# Mutations in a nanobody designed against Deinococcus PqqD

The starting design is a 113-residue nanobody (VHH) that sits against a largely helical face of PqqD, the peptide chaperone of pyrroloquinoline quinone biosynthesis, from Deinococcus. Every structure and outcome here is computed, and none rests on a binding measurement.

Target sequence: MSLHLYRGARLRYDRTREQHVLLRAEEVTELNATAFEILSLCDGRSDAAVVAELLTRYPQADPAELAADVAEFLAEAQASQWIQRTEGTP

Starting design: QVQLQESGGGLVQPGGSLRLSCAASGTIHIFTEMGWYRQAPGKERELVASIIGRSIAYYAESVEGRFTISRDNVKNTLYLQMNSLKPEDTAMYYCRDMDTGSWGQGTQVTVSS

Predicted structure:
Amino acid sequence: MSLHLYRGARLRYDRTREQHVLLRAEEVTELNATAFEILSLCDGRSDAAVVAELLTRYPQADPAELAADVAEFLAEAQASQWIQRTEGTP
Amino acid sequence: QVQLQESGGGLVQPGGSLRLSCAASGTIHIFTEMGWYRQAPGKERELVASIIGRSIAYYAESVEGRFTISRDNVKNTLYLQMNSLKPEDTAMYYCRDMDTGSWGQGTQVTVSS
């Protein structure tokens, strides 16, 4: 399964607000730094690859707790149409 | 619309322990940054500890090794376990949702011999 931003969604940094945002369907959603960071990693990589990268960036984090947090975030992001998943077919 | 309510403060002798709780009403996002701040009389409010999700914690140097922040997403509750308490830890302690800026009402911790 490969992670991507939902069709037409874009990540931006809003310089006026000094805030990261997700742009989708003419809606602007403010993102905290961690949400932006995870969504930025949804570039075609797998869920496991997202967790592996975050463990490199946050060596103090417990691996099982970080993986669970990331899994819950990605499930919510998919339900909100911030991301989509693609299955690999040969 | 998160409302925050702290509890668990009290009077304790030096070297003692307390556990603070912060109950949140409403929905808190899984990667919301939550924090504990404290304010001693005549001083500015300062960050004591913060946590992102359940897994990424940060501590002020003055409390590292003695305090532990944690979060229970099922109970929607933030905790601060305070061990090896010192008189310098005496303050009003506040819970904060750091993404929205919302504050709790505070709970008093007094460390006195």
């Amino acid at each position: 399964m490969s992670l991507h931003l939902y069709r037409g969604a874009r990540l931006r940094y809003d310089r006026t607000r000094e805030q990261h945002v997700l742009l989708r369907a003419e809606e602007v959603t403010e993102l905290n730094a961690t949400a932006f960071e995870i969504l930025s990693l949804c570039d075609g990589r797998s869920d496991a690859a997202v967790v592996a990268e975050l463990l490199t960036r946050y060596p103090q984090a417990d691996p099982a707790e970080l993986a669970a947090d990331v899994a819950e975030f990605l499930a919510e992001a998919q339900a909100s149409q911030w991301i989509q998943r693609t299955e690999g077919t040969p | 619309q998160v409302q925050l309510q702290e509890s668990g403060g009290g009077l304790v002798q030096p070297g003692g322990s307390l556990r603070l709780s912060c109950a949140a009403s409403g929905t808190i996002h899984i990667f919301t940054e939550m924090g504990w701040y404290r304010q001693a009389p005549g001083k500015e409010r300062e960050l004591v500890a913060s946590i992102i999700g359940r897994s990424i914690a940060y501590y002020a140097e003055s409390v590292e090794g003695r305090f532990t922040i944690s979060r229970d997403n099922v109970k929607n509750t933030l905790y601060l376990q305070m061990n090896s308490l010192k008189p310098e830890d005496t303050a009003m302690y506040y819970c904060r949702d750091m993404d929205t800026g919302s504050w709790g009402q505070g709970t008093q911790v007094t460390v006195s011999s």

Numbering is sequential along each chain and follows no antibody scheme. In CDR1, binder I30 rests on target D69 and E72. Binder F31 lies against target T34, I38, D69, V70 and F73, with its backbone hydrogen-bonded to target N32.

In CDR2, binder I52 meets target T34, and binder I56 meets target Y58. Binder R54 forms salt bridges with target D69 and E72, while binder S55 contacts target E65, L66 and D69. From CDR3, binder D99 hydrogen-bonds to target N32.

Each candidate is a binder mutation made on, and compared with, the incumbent: the best design so far.

## Y58D

Replacing the binder's CDR2 residue Y58 with aspartate is predicted to be neutral. The tyrosine only grazes target Y58 and Q60, and the aspartate keeps a faint contact with Q60, so the ring probably contributes little in this pose. The starting design remains the incumbent.

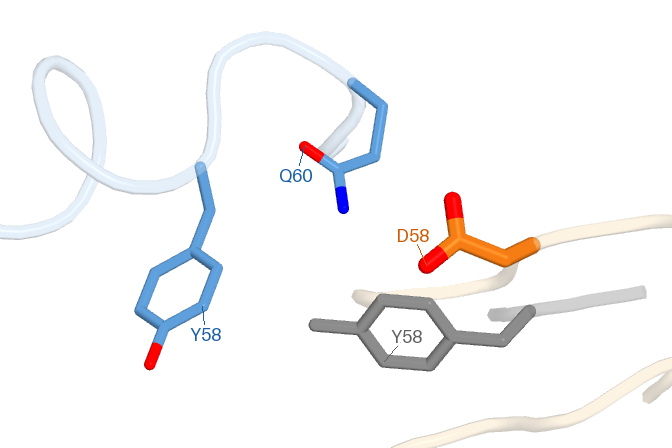
Binder Y58D, with the old side chain in gray, the new one in orange, and target Y58 and Q60 in blue. In every panel, a dashed line is a polar contact in that particular model; the text goes by what most predictions agree on, which may be fewer bonds.

## S55G

Predicted affinity increases with S55G in CDR2. Serine lies against target E65 and L66 and hydrogen-bonds to D69. Glycine gives up these contacts and makes a backbone-to-backbone hydrogen bond with target D62. Binder R54 also gains packing and a salt bridge with target E65, and binder Y58 settles against target Q60.

The smaller, more flexible residue may let the loop fit this acidic surface more closely. S55G becomes the incumbent.

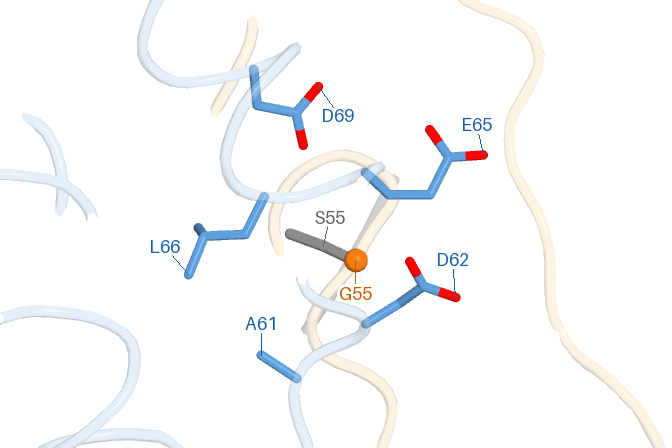
S55G with target A61, D62, E65, L66 and D69.

## G55L

Leucine at the same position comes out far behind in the prediction. Where glycine bonds to the backbone of target D62, the leucine candidate has no reliably placed complex. A bulky side chain plausibly cannot fit where the main chains approach so closely. G55 stays.

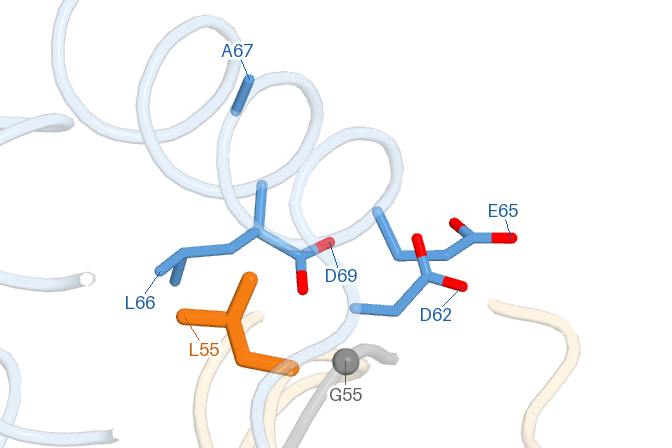
G55L laid onto the incumbent's pose, with target D62, E65, L66 and D69.

## F31L

F31L in CDR1 is predicted to strengthen binding. Leucine keeps the backbone hydrogen bond to target N32 and the packing with T34, I38 and F73, trading D69 and V70 for A35. Binder G55 gains a backbone hydrogen bond to target D69. Meanwhile, binder I30 and R54 stop packing against that aspartate, and binder Y58 loses its packing with target Q60.

Leucine remains hydrophobic but is smaller than phenylalanine, and may sit more comfortably between the target's helices. The incumbent is now F31L+S55G.

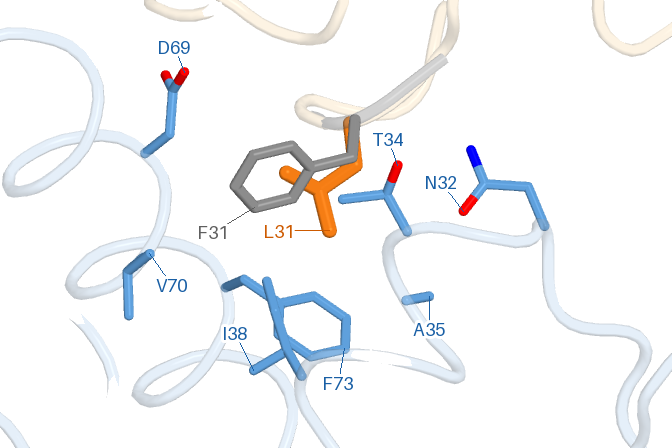
F31L among target N32, T34, A35, I38, D69, V70 and F73.

## G55S

Restoring serine at binder position 55 leaves predicted affinity about the same. This time serine keeps glycine's backbone hydrogen bonds to target D62 and D69, and adds packing with E65 and L66 and a further hydrogen bond to D69.

The D62 bond therefore does not require glycine, and glycine's earlier advantage seems to depend on the rest of the design, which now includes L31. The extra contacts bring no clear gain, and the incumbent keeps G55.

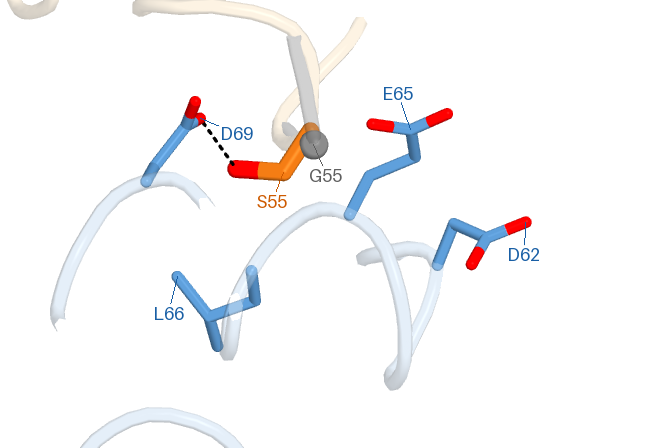
G55S beside target D62, E65, L66 and D69.

## G53L

The modelled interaction gets much weaker with G53L in CDR2. Glycine only brushes target D69, yet with leucine the nanobody's placement becomes uncertain. A glycine with little contact can still matter by leaving room or allowing an unusual backbone turn, and either could apply here. The mutation is dropped.

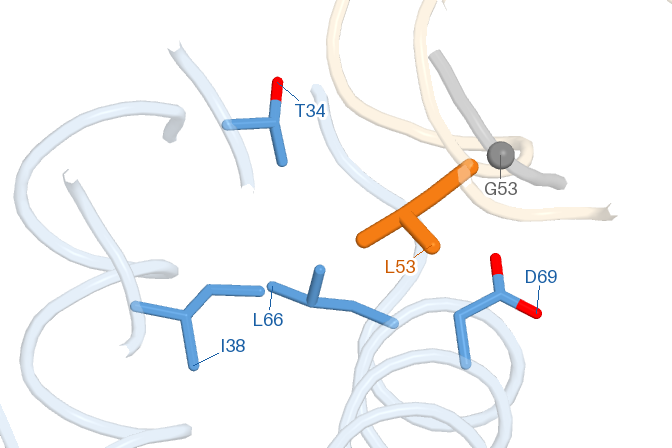
G53L near target T34, I38, L66 and D69.

## R54N

Changing CDR2's R54 to asparagine is predicted to be strongly deleterious. Arginine forms salt bridges with target E65, D69 and E72, leans on E65, and hydrogen-bonds to D69 through its backbone. The candidate yields no dependable pose. Short, neutral asparagine cannot make salt bridges, which likely explains the loss, and R54 is retained.

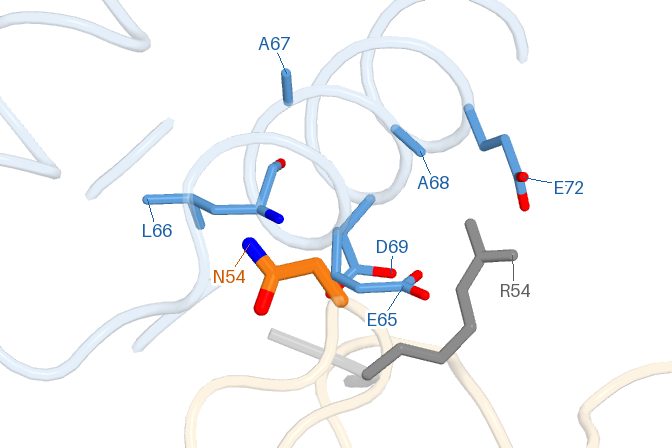
R54N superimposed on the incumbent's pose, with target E65, A68, D69 and E72.

## G53R

Predicted affinity decreases sharply when arginine replaces binder G53. Glycine's light touch on target D69 gives way to a complex too uncertain to interpret. Although a positive charge might seem suited to the nearby aspartate, arginine fares like leucine, suggesting a limit on size or backbone shape. The incumbent is unchanged.

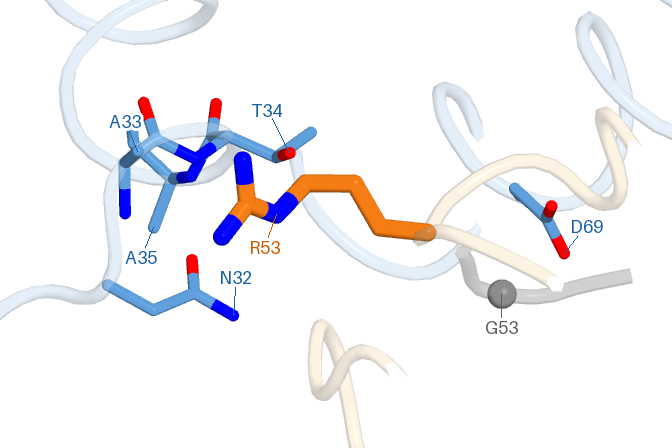
G53R laid onto the incumbent's pose, near target N32, T34, A35 and D69.

## R54E

The charge reversal R54E is predicted to weaken binding greatly. Glutamate cannot reproduce arginine's salt bridges to target E65, D69 and E72, and no trustworthy pose emerges. Repulsion may contribute, but neutral asparagine also does badly, so losing arginine could be enough. The candidate is set aside.

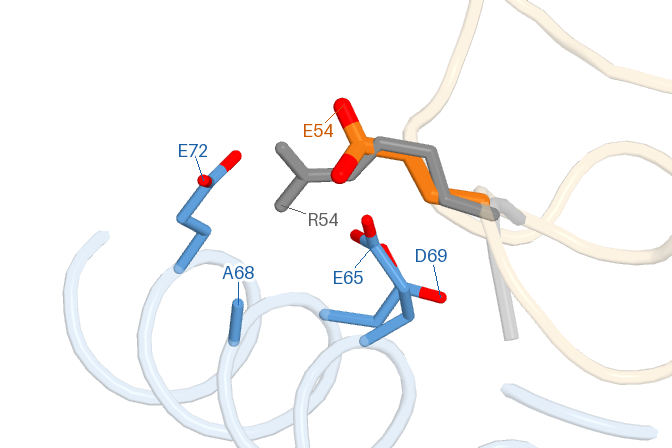
R54E placed in the incumbent's pose, with target E65, A68, D69 and E72.

## I56R

I56R in CDR2 falls far behind the incumbent in the prediction. Isoleucine nestles against target Y58 and L66, whereas the arginine candidate cannot be positioned with confidence. This aromatic and aliphatic patch probably suits a compact nonpolar group better than a long, charged one. I56 is kept.

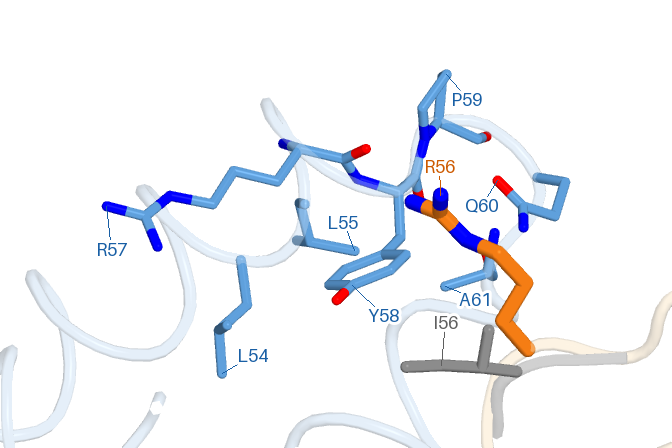
I56R overlaid on the incumbent's pose, with target R57, Y58, P59 and Q60.

## I30K

With lysine in place of CDR1's I30, the modelled interaction gets far weaker. Isoleucine presses against target E72 and F73, while lysine only skims E72 and E76 and forms no salt bridge. Binder H29 loses target F73, and binder L31 loses target A35 and I38 while picking up D69.

Nearby acids do not guarantee that a positive residue will pair with them, and this one appears to unsettle the loop's hydrophobic packing. It is not carried forward.

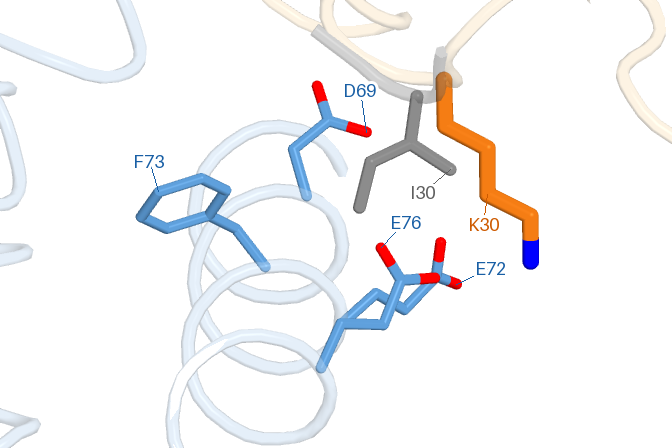
I30K with target D69, E72, F73 and E76.

## D99T

In CDR3, D99T causes a large decrease in predicted affinity. Aspartate both touches and hydrogen-bonds to target N32, but threonine leaves the binding mode unresolved. Its hydroxyl can form hydrogen bonds, though it may lack the reach or charge that suits the carboxylate to the asparagine amide. D99 stays.

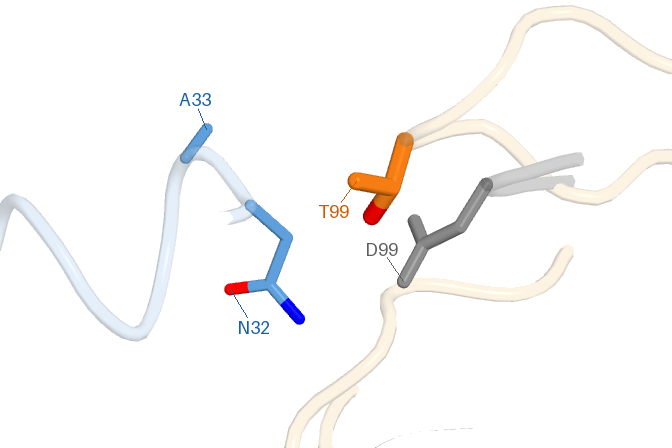
D99T next to target N32 and A33.

## G53K

Lysine at binder position 53 is predicted to be highly deleterious. Glycine's marginal contact is with target D69, and lysine gives no reliable pose to compare. Leucine, arginine and lysine all fare poorly, which points to a need for glycine's small size or flexibility regardless of charge. The incumbent stands.

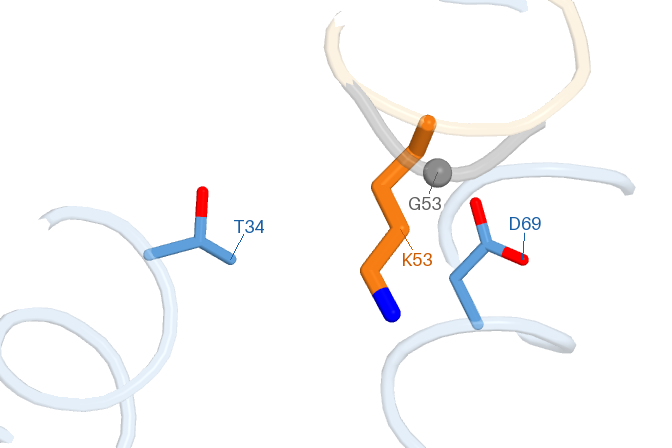
G53K beside target T34 and D69.

## I30L

Swapping binder I30 for its isomer leucine is predicted to weaken binding substantially. Leucine holds on to target E72 but loses F73, and neighboring binder L31 loses target I38. Because size and hydrophobicity hardly change, shape is the likely cause: isoleucine branches next to the backbone, and leucine one carbon farther out. I30 remains.

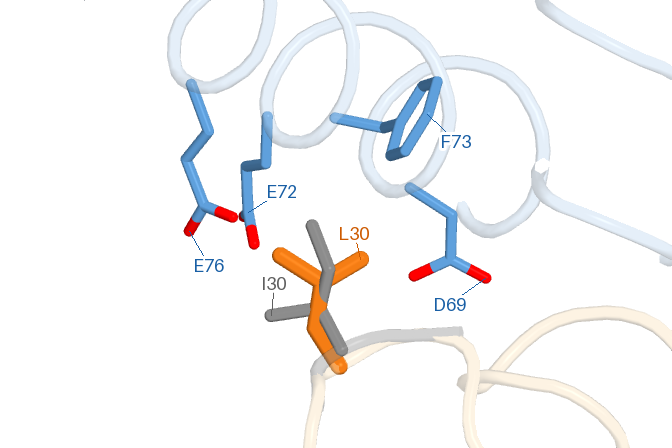
I30L alongside target D69, E72, F73 and E76.

## I52L

The same exchange in CDR2, I52L, comes out far behind in the prediction. Isoleucine rests on target T34, and with leucine the complex has no well-defined arrangement. That modest contact does not by itself explain so large an effect, though branching may matter to the loop's shape. The mutation is discarded.

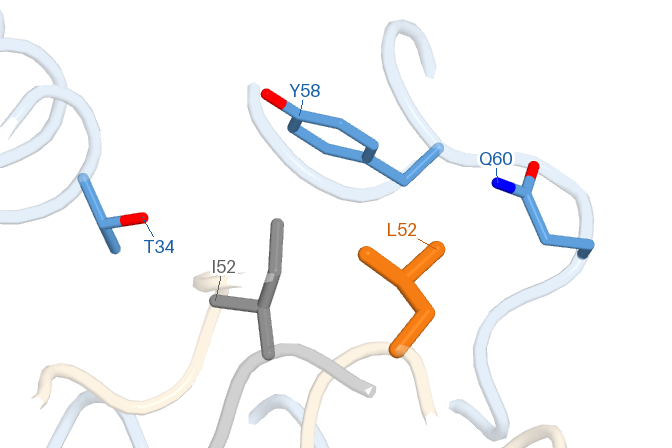
I52L with target T34, Y58 and Q60.

## R54Y

Predicted affinity decreases steeply with tyrosine at binder position 54. The uncharged ring cannot replace arginine's salt bridges to target E65, D69 and E72, and the candidate's pose is uncertain. Together with asparagine and glutamate, it suggests that this site needs a positive charge on a long side chain. The incumbent keeps R54.

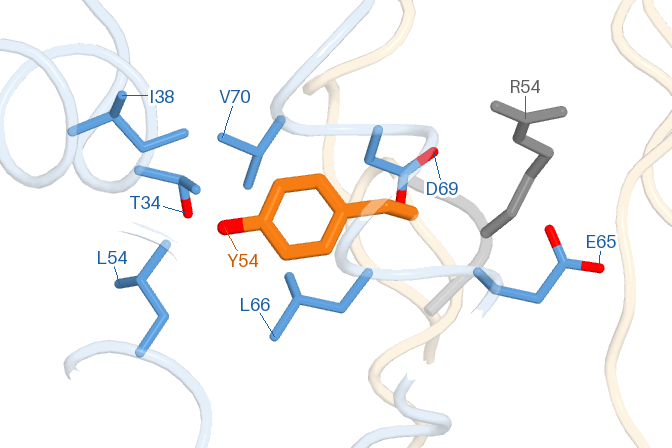
R54Y laid onto the incumbent's pose, with target T34, I38, E65, L66 and D69.

## D99G

Removing the side chain of binder D99 makes the modelled interaction much weaker. Glycine has no carboxylate to offer target N32, and the nanobody finds no convincing placement. As with threonine, the result suggests that aspartate anchors this edge of the interface or helps shape CDR3. D99 is retained.

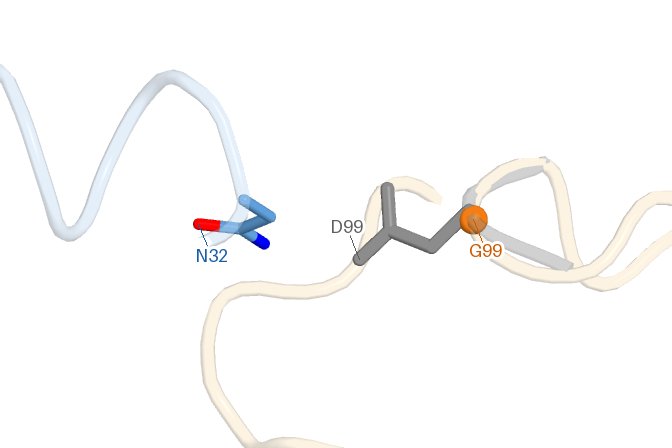
D99G superimposed on the incumbent's pose, beside target N32.

## I30F

I30F in CDR1 is predicted to be strongly deleterious. Phenylalanine keeps isoleucine's contacts with target E72 and F73 and adds D69. However, binder H29 loses target F73, and binder L31 loses target A35 and I38.

Lysine, leucine and phenylalanine at position 30 all separate binder L31 from target I38, so isoleucine may matter partly by seating its neighbor. The incumbent is unchanged.

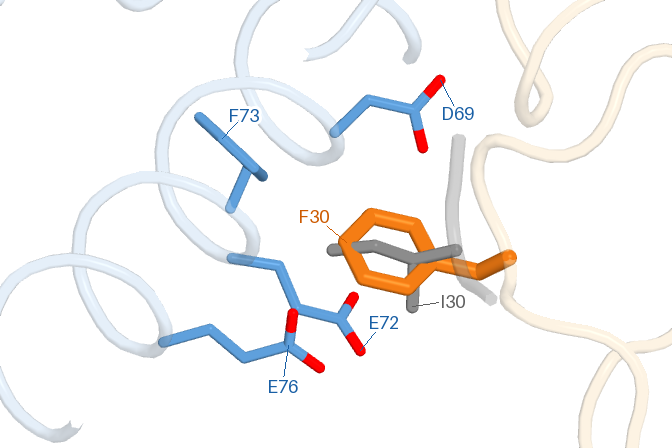
I30F among target D69, E72, F73 and E76.

## H29G

H29G in CDR1 comes out ahead in the prediction. Histidine lies against target F73, whereas glycine makes no persistent contact with the target. Next door, binder I30 gains packing with target D69 and E76. Glycine may free the loop to bring I30 more fully onto the helix, outweighing the lost contact. This candidate becomes the incumbent.

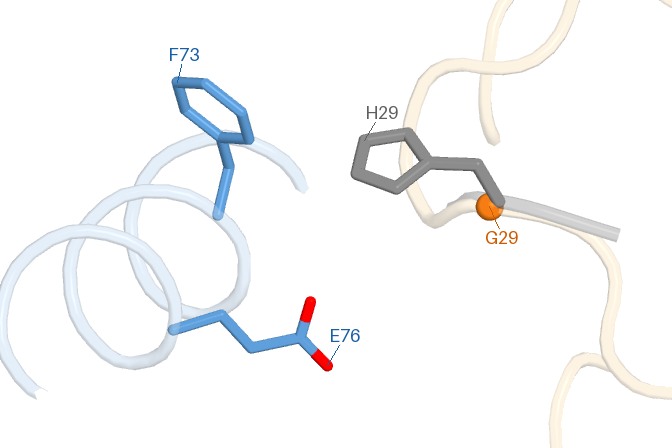
H29G near target F73 and E76.

## H29G+F31L+S55G

The best design overall is H29G+F31L+S55G. It comes out far ahead of the starting design in the prediction, and its interface is modelled with confidence.

Final design: QVQLQESGGGLVQPGGSLRLSCAASGTIGILTEMGWYRQAPGKERELVASIIGRGIAYYAESVEGRFTISRDNVKNTLYLQMNSLKPEDTAMYYCRDMDTGSWGQGTQVTVSS

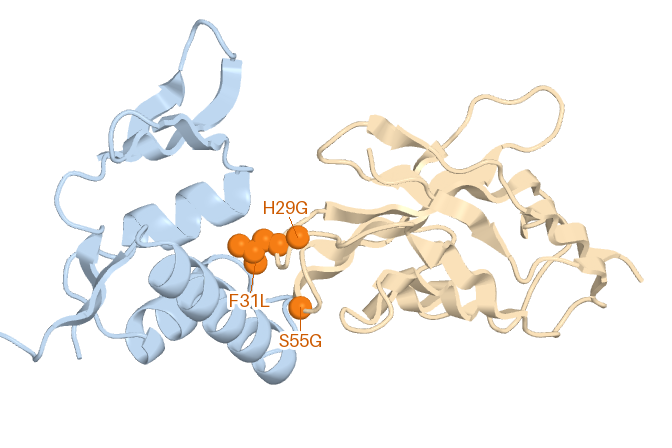
The whole final complex, with the target in pale blue, the binder in pale orange, and the changes H29G+F31L+S55G as orange spheres.

## What this target wants from a binder

The predictions favor closely fitted aliphatic side chains beside a well-placed positive charge. Binder L31 covers target T34, A35, I38 and F73, and binder I30 lies along target D69, E72, F73 and E76. Binder I52 meets target T34, and binder I56 meets target Y58 and L66. Binder R54 supplies the charge, reaching target E65, D69 and E72.

Hydrogen bonds complete the interface. Target N32 pairs with binder D99 and the backbone of binder L31, while the backbone of binder G55 engages target D62 and D69. Binder Y58 bonds to target Q60, although aspartate does about as well there in the starting design.

Around these contacts, the predictions favor small binder residues: glycine at 29 and 53, and glycine or, with L31 present, serine at 55. They disfavor bulk at 53 or 55, lysine at 30, arginine at 56, and the loss of R54 or D99. Even hydrophobic swaps call for care, since leucine at 30 or 52 and phenylalanine at 30 each carry a large cost in predicted affinity.